Mutations of a minibinder against a RusA family endodeoxyribonuclease

The target is a RusA family crossover junction endodeoxyribonuclease from Pseudomonadota.

Target sequence: MITFEIPGDPVAKARPRAAMVGGHARLYTPAKTEKYEARVAVFGQQAMAGCPAFTGPVALSVTALFSIPPSWPKKRQAAARAGTELHTKKPDLDNVIKAIKDGLNGIVWADDSQVAVLRECRKAYSDKPRVIVHVESALAQCEGQGELLGALLA

Starting binder sequence: MSLVEVFEESVYTKDKEKAKAAAQDYIETKSREEIQILFNLLKKFLSDDNPGGQVLYQMLKEYLESN

In silico complex, binder last:
């Protein structure tokens, strides 16, 4: 299993946008998204420390920690630090997760289709904005949950 | 330089001489496996808009082809 952090405010996967280029409509990914995915890839590659990518099903956890707005009242800032005020604004958590998955393709796993389990995923605040990523083999959890799933499918 | 440092400081620079120096330092101080890892990341994420990244890419490509 691996756990690592990506410093900086979380960035969500943006939808491709159309633009007129040379008189033709073309789809493109915004540069901010491309840079963030590269940043995710670099930190993921460093965390792998030369280990081969996961080859089976994996479980993914993502904790997205956003900057606490300095304009907020001190009481609200304290609640954000304590985790009692969670992040409920854009970007959406699933789009943050998608950016992480895309950045880690070919590094932590061959394809993000291997992510069979999402565990603890949340958006919150921190004085140290970052994304915390945890990846483990989903086979390691199969003792209890594999039995349940097998019963349901039978 | 670490993988994070070389990627973040040298890939997006417009200063081609800074990128050349970083590539040379990486080639001189890292194993072939580490150089291959940086090359693969550049191959995946490089765009034409990154002059420093293009310099790194070409220098690492030539090294890997010759060694």
């Amino acid at each position: 299993m691996i756990t690592f952090e990506i410093p900086g405010d979380p960035v969500a996967k943006a939808r491709p946008r159309a633009a007129m280029v040379g008189g033709h409509a073309r789809l493109y990914t915004p540069a901010k998204t491309e840079k963030y995915e590269a940043r995710v890839a670099v930190f993921g590659q460093q965390a792998m420390a030369g280990c081969p990518a996961f080859t089976g099903p994996v479980a993914l956890s993502v904790t997205a920690l956003f900057s606490i707005p300095p304009s907020w009242p001190k009481k609200r800032q304290a609640a954000a630090r304590a985790g009692t005020e969670l992040h409920t604004k854009k970007p959406d958590l699933d789009n943050v997760i998608k950016a992480i998955k895309d950045g880690l393709n070919g590094i932590v796993w061959a394809d993000d289709s291997q992510v069979a389990v999402l565990r603890e995923c949340r958006k919150a605040y921190s004085d140290k904005p970052r994304v915390i990523v945890h990846v483990e083999s989903a086979l390691a959890q199969c003792e209890g949950q594999g039995e349940l799933l097998g019963a349901l499918l039978a | 330089m670490s993988l994070v440092e070389v990627f973040e400081e040298s890939v997006y620079t417009k200063d081609k001489e800074k990128a050349k120096a970083a590539a040379q330092d990486y080639i001189e101080t890292k194993s072939r496996e580490e150089i291959q890892i940086l090359f693969n990341l550049l191959k995946k994420f490089l765009s034409d808009d990154n002059p420093g990244g293009q310099v790194l890419y070409q220098m690492l490509k030539e090294y890997l082809e010759s060694n």

All structures and binding effects described here are computed predictions, not measurements.

(1) The first trial makes S47N in a binder loop, where Ser47 has no stable contact with the target. Predicted binding holds steady, and the starting design stays. Asn47 only grazes target Glu34, probably too lightly to matter.

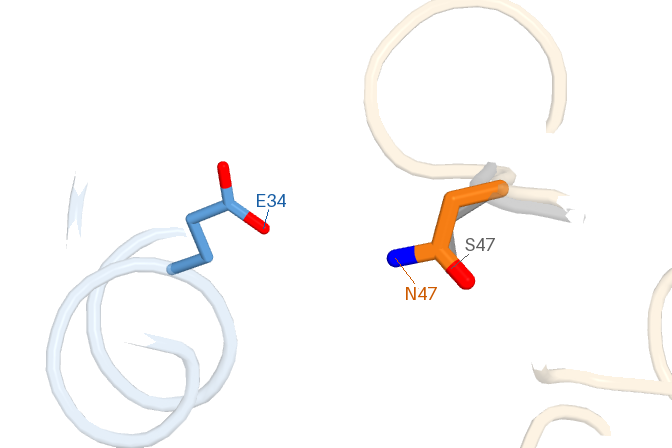
S47N beside target Glu34, with the old side chain in gray, the new one in orange and target residues in blue. The close-ups each come from a single predicted structure, whose polar contacts are dashed; a bond that most other predictions lack is treated as absent in the text.

(2) K44L replaces a lysine in binder helix 3 that hydrogen-bonds to the backbone of target Asn105. Predicted binding is far weaker than for the starting design, which is retained. The variant cannot be placed reliably on the target. Leucine's side chain donates no hydrogen bonds, so a polar anchor is probably lost.

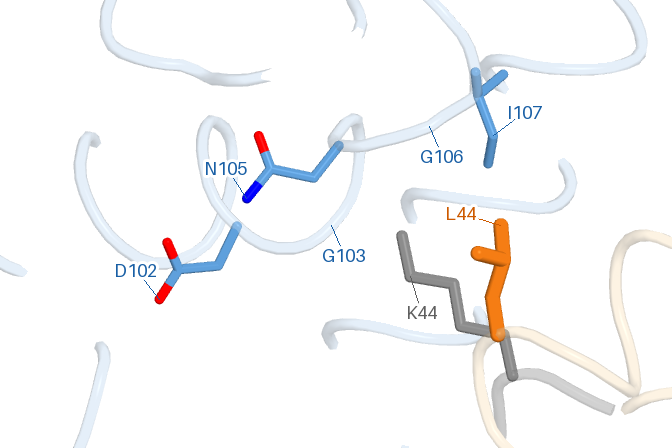
K44L with target Asp102, Gly103, Asn105, Gly106 and Ile107.

(3) L3F and F7E alter binder helix 1, where Leu3 rests against target Gln45 and Phe7 covers target Ala38 and Val42. The pair is predicted to lose by a wide margin and is discarded. No dependable bound arrangement emerges. A carboxylate would suit that nonpolar patch poorly, but the bulkier Phe3 may share the blame.

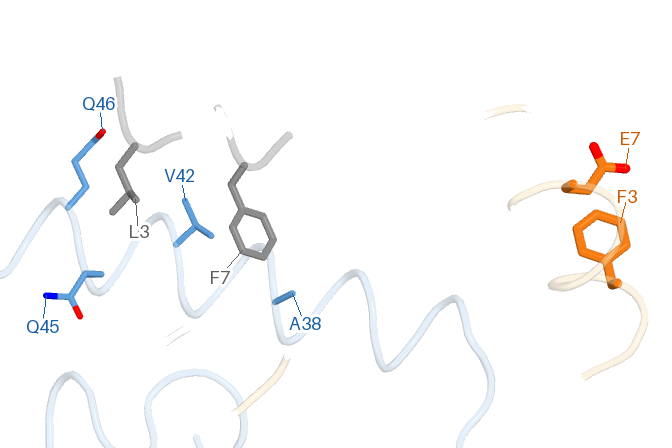
L3F and F7E, overlaid on the earlier design's pose, with target Ala38, Val42, Gln45 and Gln46.

(4) Y12F changes a binder loop residue lying against target Lys35, and L42V a helix 3 residue with no lasting target contact. The variant is predicted to bind far better and becomes the best design so far. Phe12 packs against target Glu34, Lys35 and Ala38, binder Lys44 gains a hydrogen bond to the backbone of target Asp102, and binder Val42 stays out of contact. Losing the hydroxyl may let the ring settle against the target helix, although the two mutations are not tested separately.

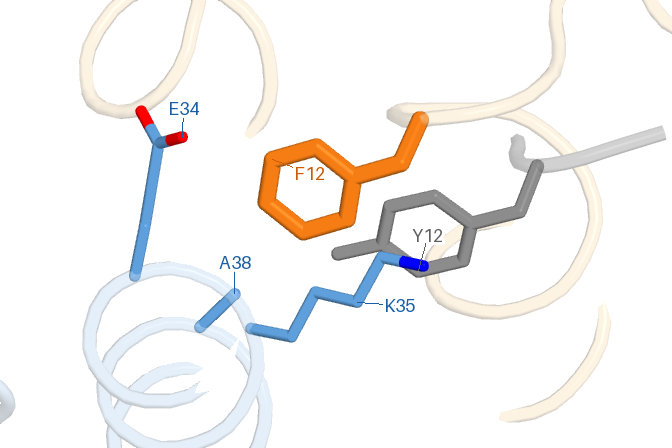
Y12F with target Glu34, Lys35 and Ala38.

(5) V4L lengthens a side chain in binder helix 1 that touches target Val42 and Phe43. The result is a looser predicted binder, so Val4 stays. Leu4 keeps the same partners, but binder Glu8 stops packing against target Arg39, as does binder Leu41 against target Val42. The longer side chain may nudge the binder away.

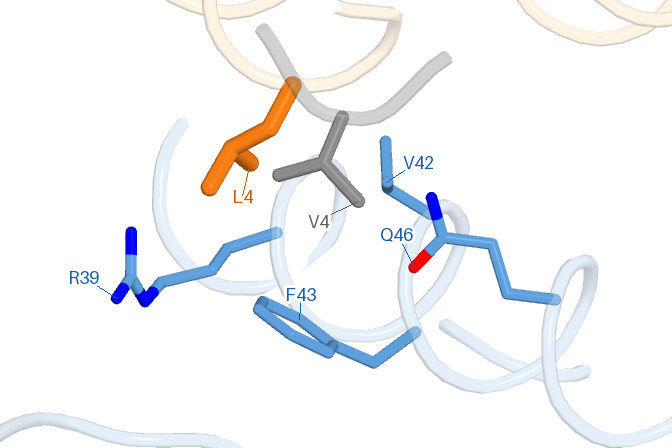
V4L with target Arg39, Val42, Phe43 and Gln46.

(6) D49R reverses the charge of a binder loop residue with no persistent target contact. Predicted binding rises, and the mutation is carried forward. Arg49 forms a salt bridge with target Glu34. The gain probably comes from replacing a short acid with a long, positive side chain that can reach the target's carboxylate.

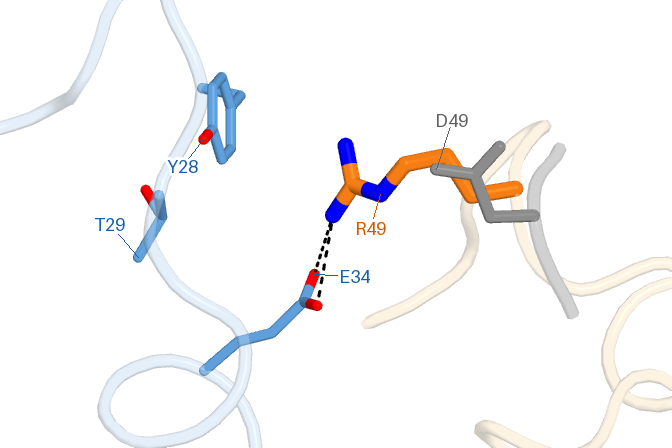
D49R with target Tyr28, Thr29 and Glu34.

(7) I37V trims a residue in binder helix 3 that leans on target Gln45. Predicted binding is level with the best design so far, which keeps Ile37. Val37 still reaches Gln45, suggesting that the extra carbon contributes little.

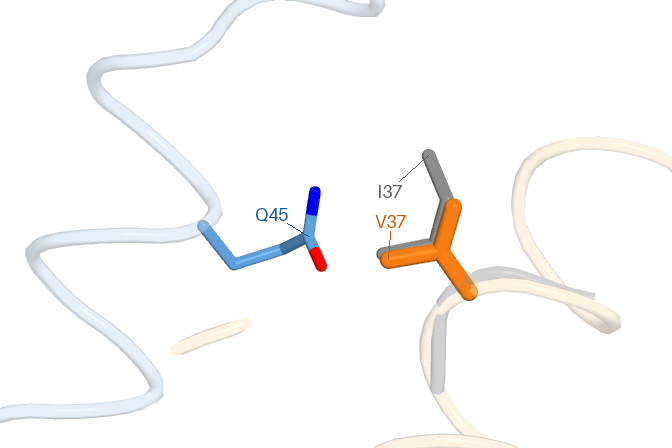
I37V with target Gln45.

(8) N50Y introduces a ring at a binder loop position without regular target contact. The variant is predicted to lose heavily and is set aside. Tyr50 merely brushes target Ala31, Glu34 and Lys35. Binder Arg49 gains a hydrogen bond to the backbone of target Thr29, while binder Glu8 loses its packing against target Arg39. The ring may disturb the loop, but these contacts do not clearly explain so large a loss.

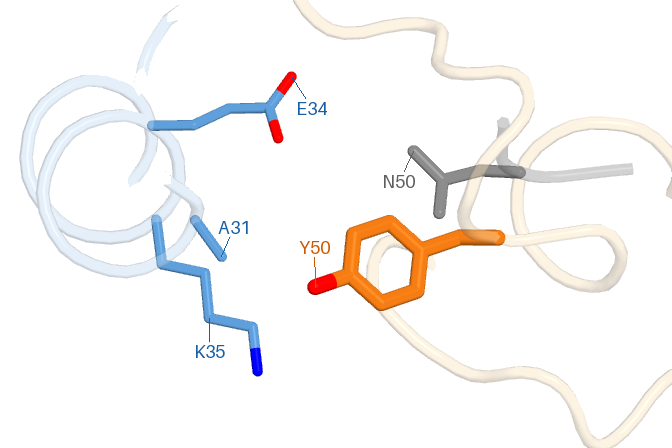
N50Y with target Ala31, Glu34 and Lys35.

(9) E8I and L41A are made together. Binder Glu8 packs against target Arg39 and forms a salt bridge with it, while binder Leu41 covers target Ala41, Val42 and Gln45. The variant is predicted to bind far worse and is dropped. Ile8 holds no contact, and binder Ala41 scarcely reaches Gln45. Losing both a charge pair and nonpolar packing probably outweighs new contacts of binder Ile37 with target Gln46 and binder Asn40 with target Gln45. Each mutation's share is unknown.

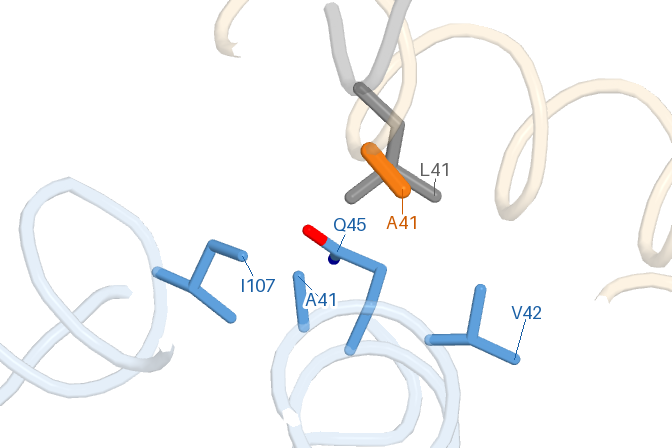
L41A with target Ala41, Val42, Gln45 and Ile107.

(10) F7R and R49E replace the binder's ring over target Ala38 and Val42 and its salt bridge partner for target Glu34. The result is a much looser predicted binder and is not kept. Its position on the target is uncertain. Either mutation could be responsible, since Arg7 brings charge to a nonpolar patch and Glu49 would be expected to repel Glu34.

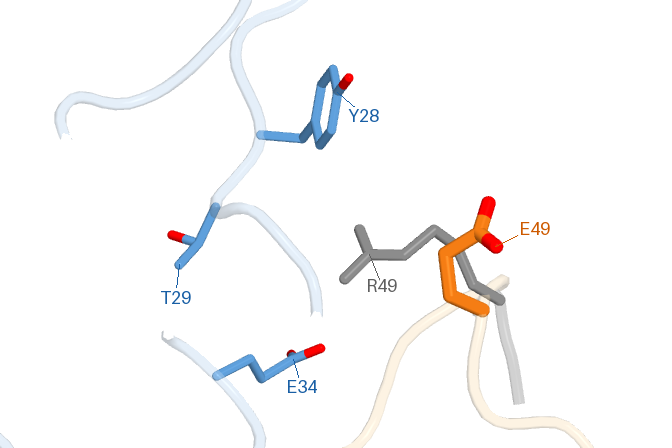
R49E, overlaid on the earlier design's pose, with target Tyr28, Thr29 and Glu34.

(11) S47N is tried on the best design so far, in which binder Ser47 lightly touches target Glu34. Predicted binding is essentially unchanged, and serine remains. Asn47 now hydrogen-bonds to Glu34, but such a bond may do little more than replace one to water.

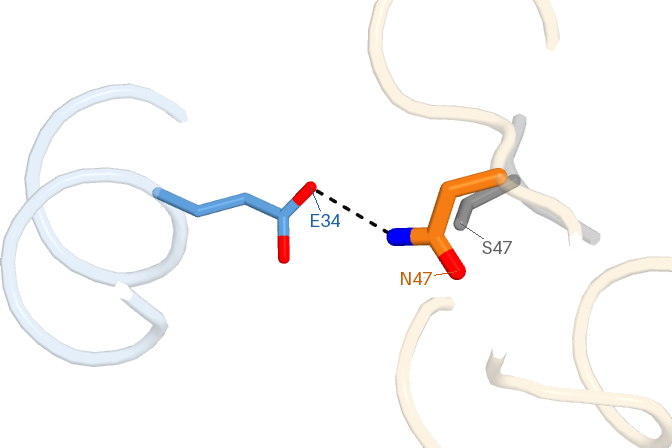
S47N with target Glu34.

(12) I37Y enlarges the binder side chain resting on target Gln45. Predicted binding is far below that of the best design so far, so Ile37 stays. Tyr37 makes a backbone hydrogen bond with Gln45 and packs against it and target Gly50, while binder Lys44 gains contact with target Gly103. These additions do not explain the loss. Since valine is tolerated here, the ring may simply be too bulky.

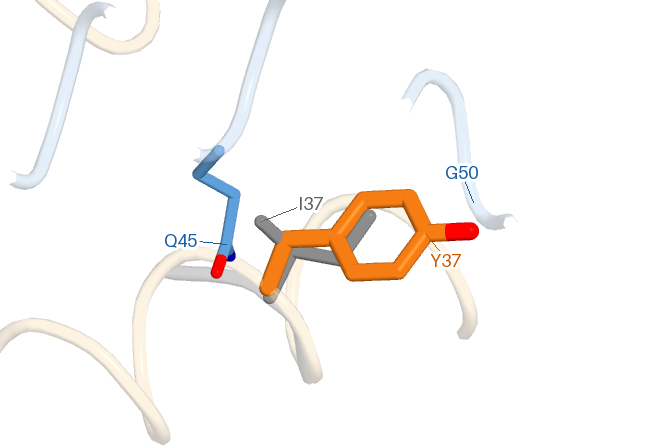
I37Y with target Gln45 and Gly50.

(13) V4T puts a hydroxyl into the binder side chain touching target Val42 and Phe43. The prediction is a tie, and Val4 is retained. Thr4 preserves both contacts and hydrogen-bonds to target Gln46, while binder Lys44 gains contact with target Gly103. Threonine has nearly valine's shape, so, given the leucine result, a compact shape seems to matter more than polarity.

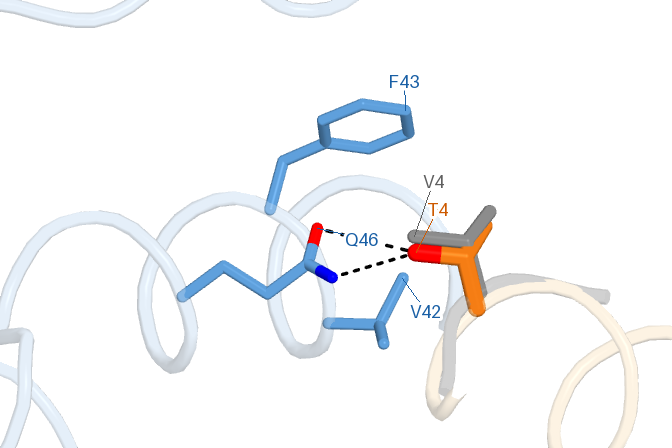
V4T with target Val42, Phe43 and Gln46.

(14) F7I and K44M are combined. Binder Phe7 covers target Ala38 and Val42, and binder Lys44 hydrogen-bonds to the backbone of target Asp102, Gly103 and Asn105. The variant is predicted to bind worse and is rejected. Ile7 keeps the ring's partners, whereas Met44 packs against target Ile107 without the hydrogen bonds. Their loss is a plausible cause, consistent with K44L, though the effect of Ile7 is not isolated.

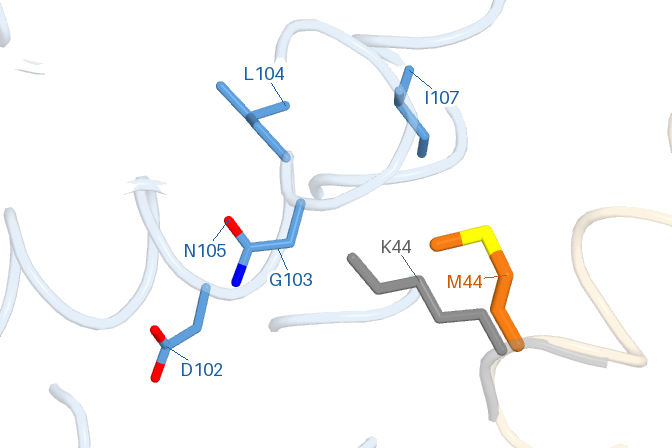
K44M with target Asp102, Gly103, Leu104, Asn105 and Ile107.

(15) F7M exchanges the binder's ring over target Ala38 and Val42 for an unbranched side chain. The result is a tighter predicted binder and becomes the best design so far. Met7 keeps both partners, binder Val4 gains packing against target Arg39, and binder Lys44 against target Gly103. Flexible methionine may fit these small nonpolar residues better than a rigid ring, letting its neighbors settle closer.

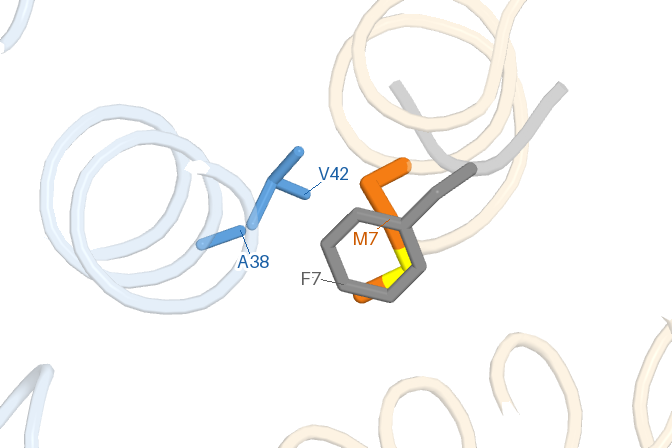
F7M with target Ala38 and Val42.

(16) K44H replaces the binder lysine that hydrogen-bonds to the backbone of target Asp102 and Asn105 and lies against target Gly103 and Ile107. Predicted binding falls sharply, and Lys44 stays. His44 keeps only the bond to Asn105. Shorter and mostly neutral, histidine probably cannot match lysine's reach or its attraction to backbone carbonyls.

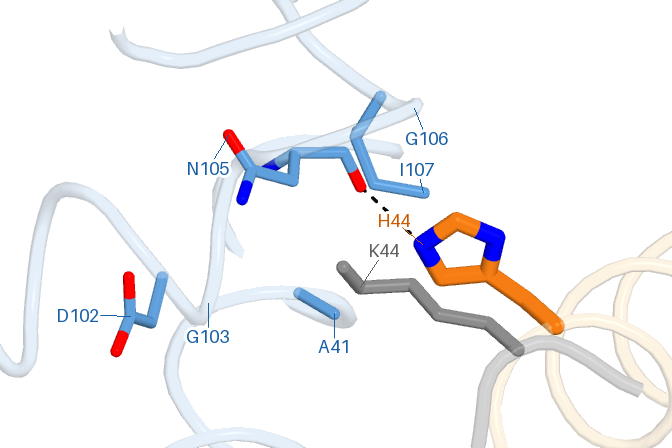
K44H with target Ala41, Asp102, Gly103, Asn105, Gly106 and Ile107.

The best design overall comes from trial 15 and carries F7M, Y12F, L42V and D49R. It is predicted to bind far better than the starting design, with a confidently modelled interface.

Final binder sequence: MSLVEVMEESVFTKDKEKAKAAAQDYIETKSREEIQILFNLVKKFLSDRNPGGQVLYQMLKEYLESN

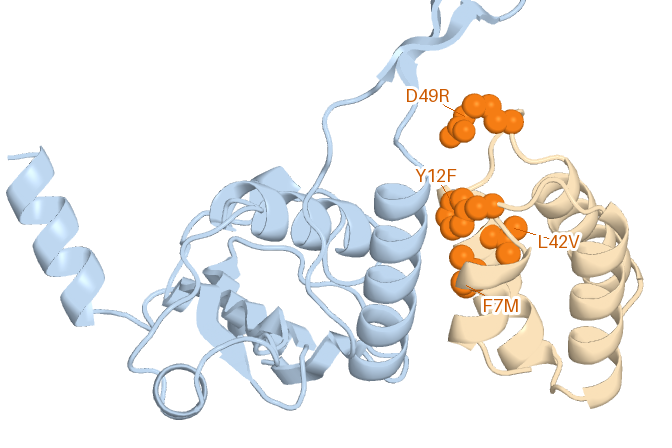
The final complex, with the target in pale blue, the binder in pale orange and side chains that differ from the start as orange spheres.

The predictions favor nonpolar cover of the target helix around Ala38, Ala41 and Val42. The binder supplies this through Met7, which does better than phenylalanine, and through Leu3, Phe12, Leu41 and Phe45. The benefit of Phe12 is seen only together with L42V, and Phe45 is never varied. Compact, branched side chains suit binder position 4 (valine or threonine), near target Val42, and position 37 (isoleucine or valine), against target Gln45.

Around this patch, the predictions favor lysine at binder position 44 for the backbone of the target's Asp102 to Asn105 loop, and arginine at position 49 for target Glu34. Binder Glu8, paired with target Arg39, also appears worth keeping, though it is replaced only alongside L41A.

The predictions disfavor leucine at binder position 4, tyrosine at 37 or 50, and every tested replacement of Lys44. Charge at position 7, phenylalanine at 3, glutamate at 49 and alanine at 41 are suspect, on the evidence of paired mutations alone. Added hydrogen bonds from positions 4 and 47 bring no predicted gain, so new contacts alone are a poor guide to what this target favors.